Mutants of a nanobody against a Priestia diguanylate cyclase domain-containing protein

The target was a diguanylate cyclase domain-containing protein from Priestia.

Target sequence: MLLDRESPELLAILFLDLERFKSINDTHGHHHGDVLLRRVAERLRKCIPSSDFISRHGGDEFILVLHSLKTVEEIEEMTEQIVKEMSLPFYIDGDKVLTSTSVGISLFSKECQQHIIP

Starting nanobody, numbered sequentially rather than by an antibody scheme: QVQLQQSGGGLVQAGGSLRLSCAASGRTSSIRAMGWFRQAPGKEREFVGGILLRIDLTTYADSVRGRFTISRDDAKATVYLQMNSLKPEDTAVYYCATLSENGLFNDPDDYDIWGQGTQVTVSS

A model of the two together, with the target as the first chain:
Amino acid sequence: MLLDRESPELLAILFLDLERFKSINDTHGHHHGDVLLRRVAERLRKCIPSSDFISRHGGDEFILVLHSLKTVEEIEEMTEQIVKEMSLPFYIDGDKVLTSTSVGISLFSKECQQHIIP
Amino acid sequence: QVQLQQSGGGLVQAGGSLRLSCAASGRTSSIRAMGWFRQAPGKEREFVGGILLRIDLTTYADSVRGRFTISRDDAKATVYLQMNSLKPEDTAVYYCATLSENGLFNDPDDYDIWGQGTQVTVSS
Repeated sequence: MLLDRESPELLAILFLDLERFKSINDTHGHHHGDVLLRRVAERLRKCIPSSDFISRHGGDEFILVLHSLKTVEEIEEMTEQIVKEMSLPFYIDGDKVLTSTSVGISLFSKECQQHIIP
Repeated sequence: QVQLQQSGGGLVQAGGSLRLSCAASGRTSSIRAMGWFRQAPGKEREFVGGILLRIDLTTYADSVRGRFTISRDDAKATVYLQMNSLKPEDTAVYYCATLSENGLFNDPDDYDIWGQGTQVTVSS
């Protein structure tokens, strides 16, 4: 018996782009870019509930699947927290790296959650 | 404590279809997500698609979107990969796997229990 299905009242798909990733690679080399992506994933994991999902798509894009939050207000607060956290410095080999993220949000009600992931 | 047994696969002409099966045994209610990966000779293992079981949400790599479909049979603890409109480029060993705790959904390094692999060969 596989895990029982739960249709959440609200499903949010967050699309995150690191706005300065190419510049960081160009300035600091691809090693720093690869380490930065790993640090971003670690920080994102700490920001969201453990039952929610993260994937990395392309070089500098992250997709978050948030199904455990119950209200639009909780999603908005989480999004604001993620943006704030991504603006805090990353430290890579002793270097301070600053980046920012742009966040796109798609919200789905219980009736509209089929065939959502791009 | 979870084991994955794969079946299906084989030789098919381009444009054909196959369905792969991934049957789980053991503590199957603990599986949060199932992923499908494939590996062609000399290449890295790549994400094909996956399913987030709690919310029944599927996602696919761009190269297979619209051609492959993941489904499940909860009573049989089995996940399927329906592969349609197959191309020679789809030739690979296909693997199913379960997502590790806190893993990234499309990263093979974040999957901890793997099926044995099933060869799919698409002739031109």

All structures and effects were computed from models of the interface, not measured in experiments.

Mutant 1 carried R32S in CDR1. The arginine had hydrogen-bonded to the backbone of target S51 and rested against target F53. The predicted effect was strongly negative. The nanobody could no longer be placed reliably on the target, so serine's contacts could not be read. Serine was probably too short to reach the loop backbone or cover the aromatic ring. The starting design remained the parent.

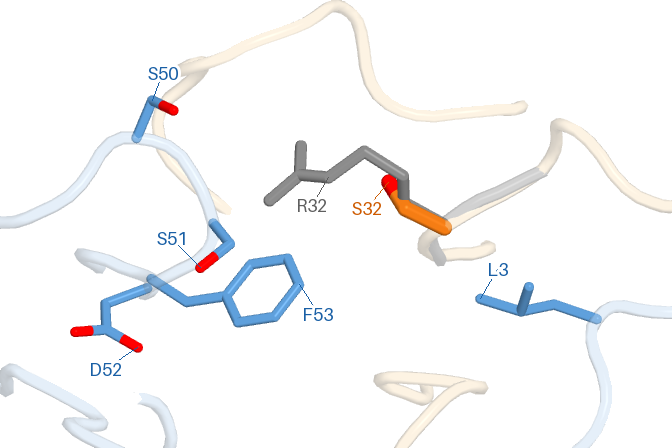
R32S near target S50, S51 and F53, with the old side chain in gray, the new one in orange and target residues in blue. Here and below, any dashes link polar atoms that lie close in one sampled model; some don't hold up in repeat predictions, and the text doesn't count them.

Mutant 2 was N106D in CDR3, where the asparagine had formed a hydrogen bond with the backbone of target R56, a strand residue. The modelled interface deteriorated sharply, and N106 was kept. No dependable arrangement of the complex emerged. Aspartate has nearly the shape of asparagine, which suggested that its negative charge was poorly tolerated beside this strand.

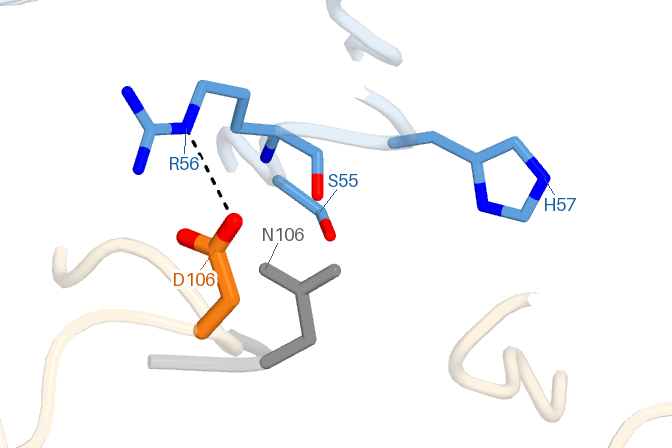
N106D with target S55, R56 and H57.

Mutant 3, N106L, replaced the same hydrogen-bonding asparagine with leucine. It ranked level with the parent and was not adopted. Leucine gave up the bond to target R56 and lay against target S55. The hydrogen bond thus appeared replaceable by nonpolar contact, which made charge the likelier problem with aspartate.

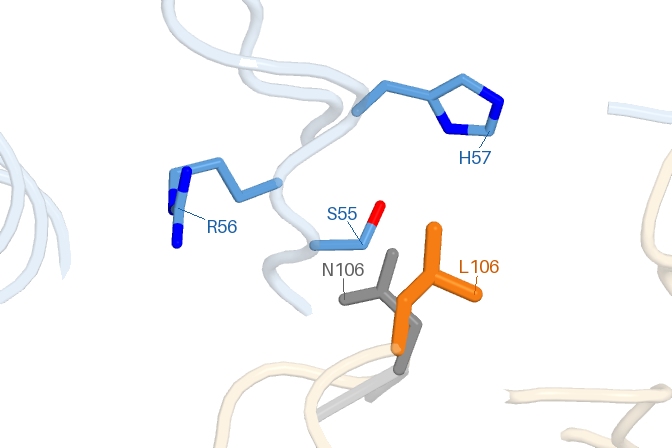
N106L beside target S55, R56 and H57.

Mutant 4 introduced G103I in CDR3, at a glycine that had only grazed target I54. The modelled interface improved, and this mutant became the parent. Isoleucine lay against A41, E42 and R45 on a target helix. Its neighbor, nanobody L104, gained packing with target S55, R56 and F62, while packing was lost between nanobody R54 and target E6 and between nanobody N102 and target R45. The branched side chain probably filled vacant space over the alanine and the carbon stems of the charged helix residues. It may also have stiffened the loop and helped seat L104.

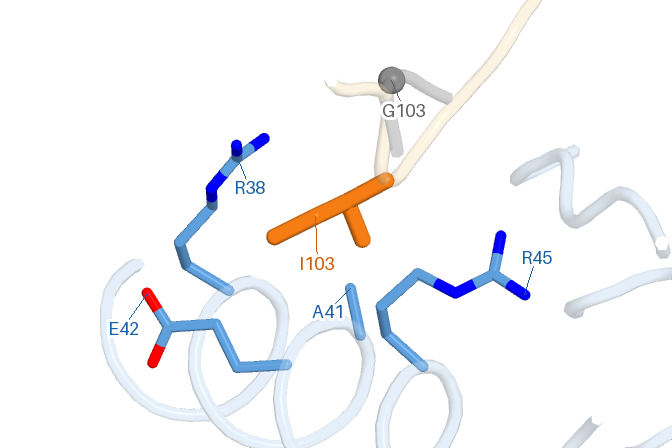
G103I with target helix residues R38, A41, E42 and R45.

Mutant 5 made the mutation I31V in CDR1. The isoleucine had been in marginal contact with target L2 and L3. The predicted effect was neutral, and the parent stood. Valine only brushed target L3. This side chain seemed to contribute too little for the loss of one carbon to matter.

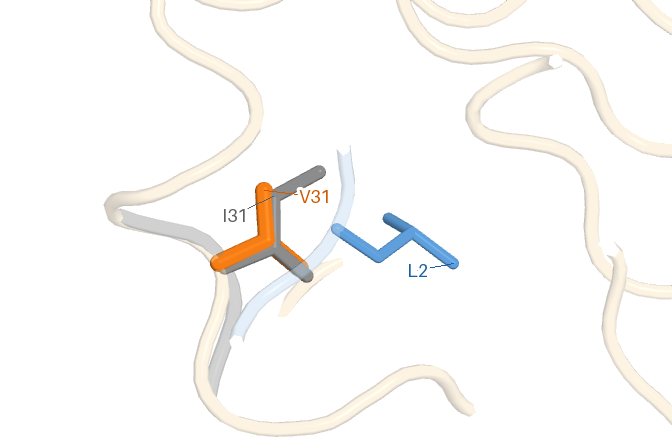
I31V near target L2.

Mutant 6 carried D56Y in CDR2. The aspartate had sat against target R5 and formed a salt bridge with it. This mutant ranked far worse and was dropped. Tyrosine found no consistent partner on the target. Nanobody T28 and S29 also lost their hydrogen bonds to the backbone of target M1, and nanobody R54 lost its packing with target L3. Replacing the charge pair with a bulky neutral ring probably unsettled the target's N-terminal segment.

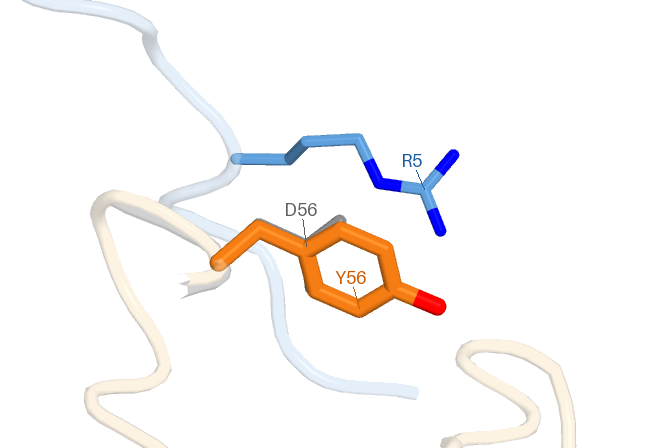
D56Y with target R5.

Mutant 7 was S29K in CDR1, at a serine whose backbone had hydrogen-bonded to that of target M1. The modelled interface neither improved nor deteriorated appreciably, so serine stayed. Lysine leaned on target M1 in place of the backbone bond, and the two kinds of contact may have been of similar value.

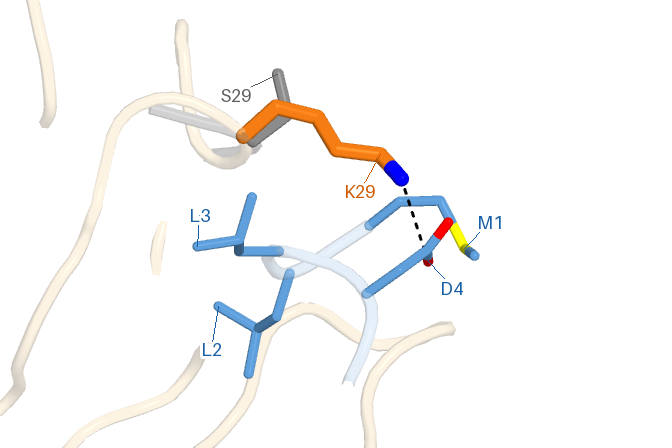
S29K alongside target M1, L2, L3 and D4.

Mutant 8 introduced L53W in CDR2, where leucine had made nonpolar contact with target L2. The predicted effect was negative, and the mutation was discarded. Tryptophan lost that contact and only skimmed target D4. As with D56Y, the bonds from nanobody T28 and S29 to target M1 disappeared, along with the packing of nanobody R54 against target L3. The indole was probably too large for the leucine's place and disturbed the target's N-terminus.

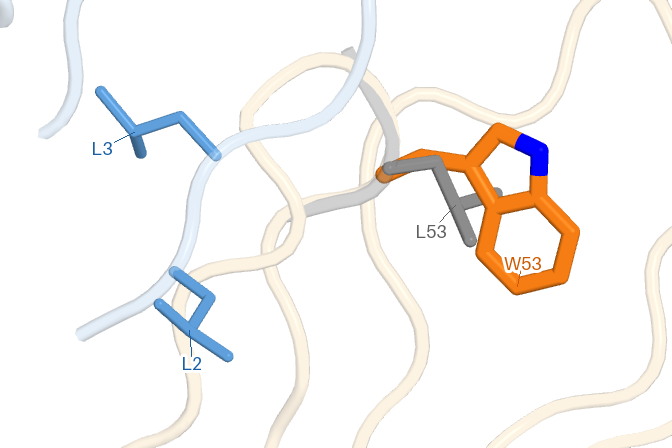
L53W with target L2 and L3.

Mutant 9, I103W, changed the CDR3 isoleucine that lay against target A41, E42 and R45. It ranked worse than the parent, which was retained. Tryptophan made only glancing contact with those residues and with target R38 and I54. Nanobody L104 came away from target R56 and F62, and nanobody R32 lost a hydrogen bond that it made to the backbone of target S50 in the parent. The broad, rigid ring apparently could not settle against the helix as isoleucine had.

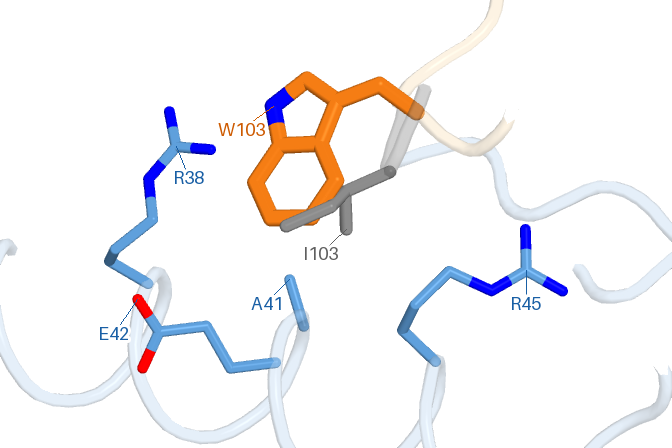
I103W with target R38, A41, E42 and R45.

Mutant 10 carried S29L, at the CDR1 serine that paired backbone to backbone with target M1. The predicted effect was negligible, and the parent was unchanged. Leucine traded the hydrogen bond for packing against target M1, which nanobody framework residue A77 now also touched. Nanobody R65 lost contact with target I117. Together with the lysine result, this suggested a tolerant position at the rim of the site.

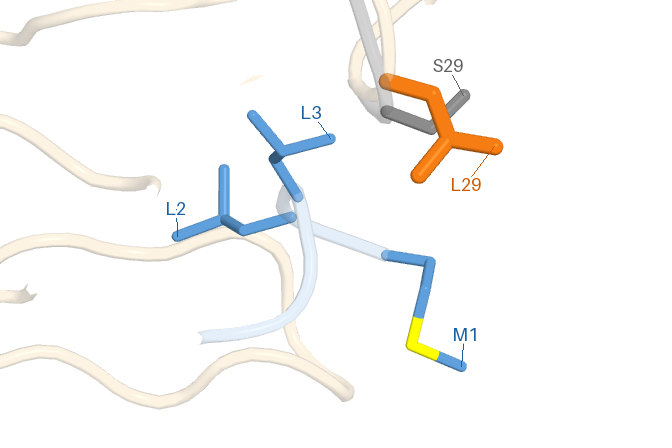
S29L near target M1, L2 and L3.

Mutant 11 was L52M in CDR2. The leucine had rested on F53 and V65, a hydrophobic patch on the target's strands. The modelled interface improved greatly, and this mutant, which retained G103I, became the parent. Methionine touched the same target residues, while nanobody F105 lost packing with target I54 and S55, so the contacts did not explain the gain. Possibly the longer, unbranched and more flexible side chain fitted the patch more closely.

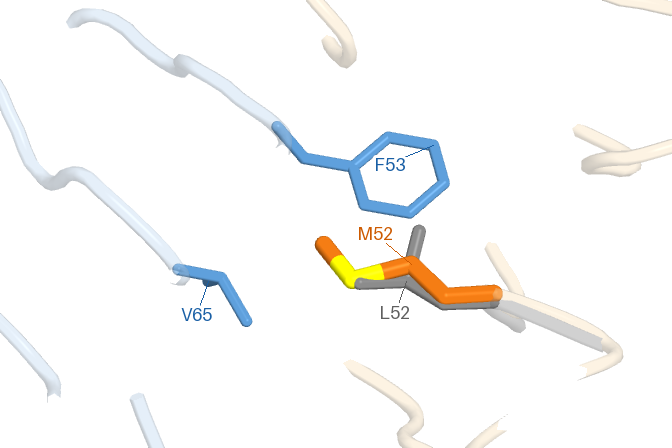
L52M with target F53 and V65.

Mutant 12 introduced I103R in CDR3. In the new parent, the isoleucine contacted target R38, A41, E42 and R45. The mutant ranked far worse and was set aside. Arginine only grazed target R45, F53 and I54 and formed no salt bridge with target E42. Nanobody F105 regained packing with target S55, but nanobody L104 lost target A41 and F62, and nanobody R32 lost its bond to target S50. The long side chain probably fitted poorly, and target R38 and R45 may also have repelled its charge.

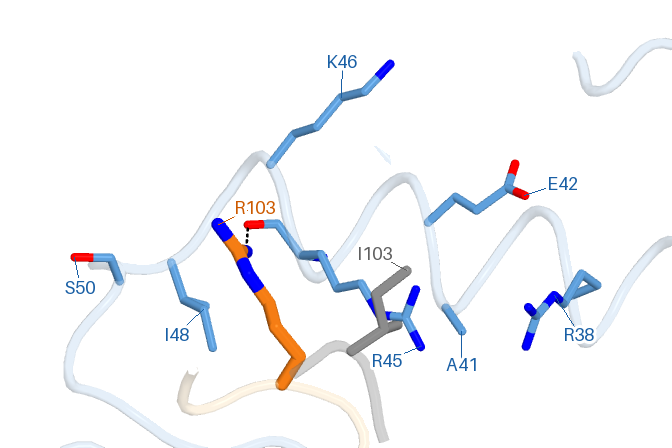
I103R among target R38, A41, E42, R45, K46, I48 and S50.

Mutant 13, S29A, removed the hydroxyl from the CDR1 serine whose backbone bonded to target M1. Its ranking was essentially that of the parent, and it was not carried forward. Alanine preserved the bond, as might be expected of an interaction between main-chain atoms. The hydroxyl appeared dispensable.

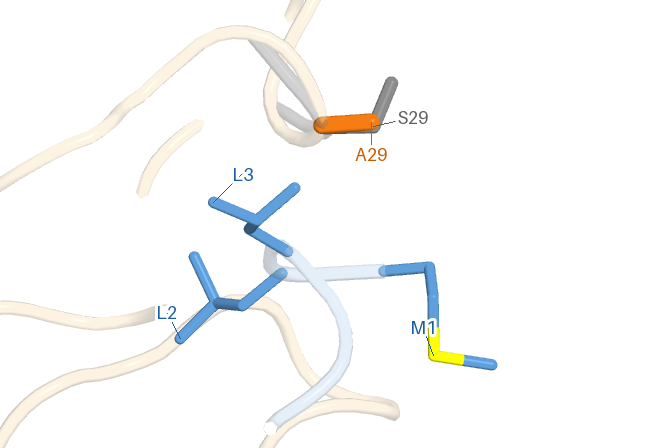
S29A beside target M1, L2 and L3.

Mutant 14 placed I103W in the parent carrying M52, replacing the isoleucine that touched target R38, A41, E42 and R45. The modelled interface deteriorated severely, and isoleucine was kept. Of those helix residues, tryptophan packed only against R45, and nanobody L104 lost target S55 and R56. In both backgrounds, then, the large ring seemed to fit the helix badly and to shift the adjacent leucine.

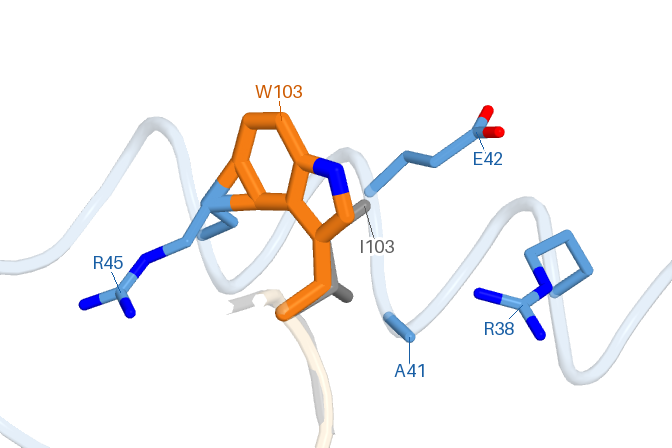
I103W shown beside target helix residues R38, A41, E42 and R45.

Mutant 15 was I31L in CDR1, where isoleucine lightly touched target L2 and L3. No appreciable effect was predicted, and the parent was retained. Leucine made the same faint contacts. As with valine, the exact shape of an aliphatic side chain seemed unimportant here.

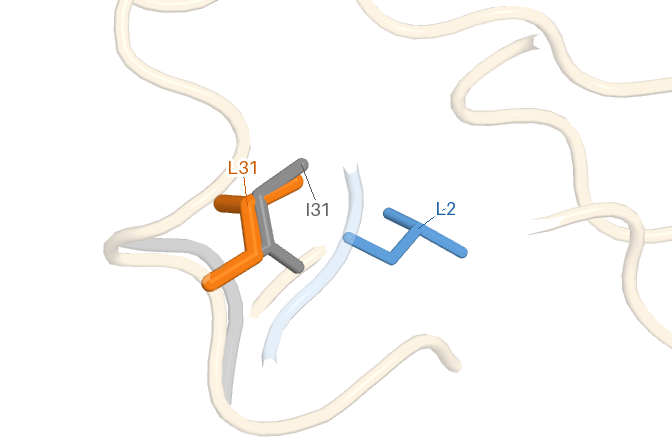
I31L near target L2.

The best design overall was mutant 11, combining L52M and G103I. It ranked far better than the starting nanobody, and its interface was predicted with confidence.

Final sequence: QVQLQQSGGGLVQAGGSLRLSCAASGRTSSIRAMGWFRQAPGKEREFVGGIMLRIDLTTYADSVRGRFTISRDDAKATVYLQMNSLKPEDTAVYYCATLSENILFNDPDDYDIWGQGTQVTVSS

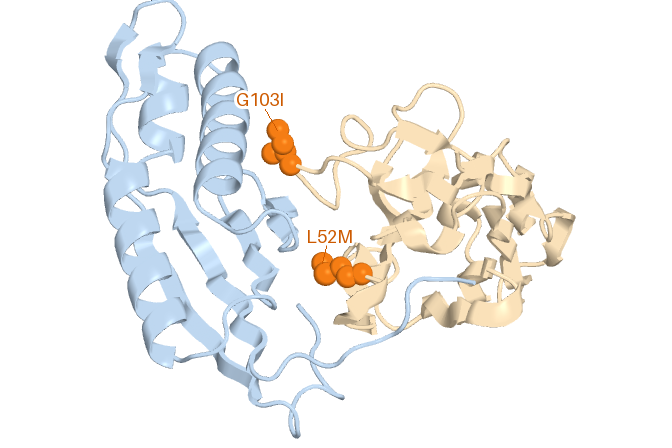
The whole final complex, with the target in pale blue, the nanobody in pale orange and the side chains changed by L52M and G103I as orange spheres.

Taken together, the predictions favored medium-sized hydrophobic side chains on two target surfaces. On the strand patch of target F53 and V65, methionine at nanobody position 52 did much better than leucine. On the helix face of target R38, A41, E42 and R45, isoleucine at nanobody position 103 did better than glycine, tryptophan or arginine, and it left nanobody L104 seated against target residues that included R56 and F62. Nearby, nanobody F105 paired its backbone with target I54, and nanobody D107 and D110 formed salt bridges with target R38, though no mutant tested these positions.

The predictions also favored keeping the residues that held the target's loops: nanobody R32 to reach the backbone of target S50 and S51, nanobody L53 to cover target L2, and the acidic nanobody D56 to pair with target R5. Nanobody position 106 accepted a neutral asparagine or leucine, and positions 29 and 31 tolerated every replacement tried without gaining from any. The changes to avoid in the nanobody, by these predictions, were shortening 32 to serine, placing a negative charge at 106, putting a bulky aromatic ring at 53, 56 or 103, and setting an arginine at 103 against the target helix.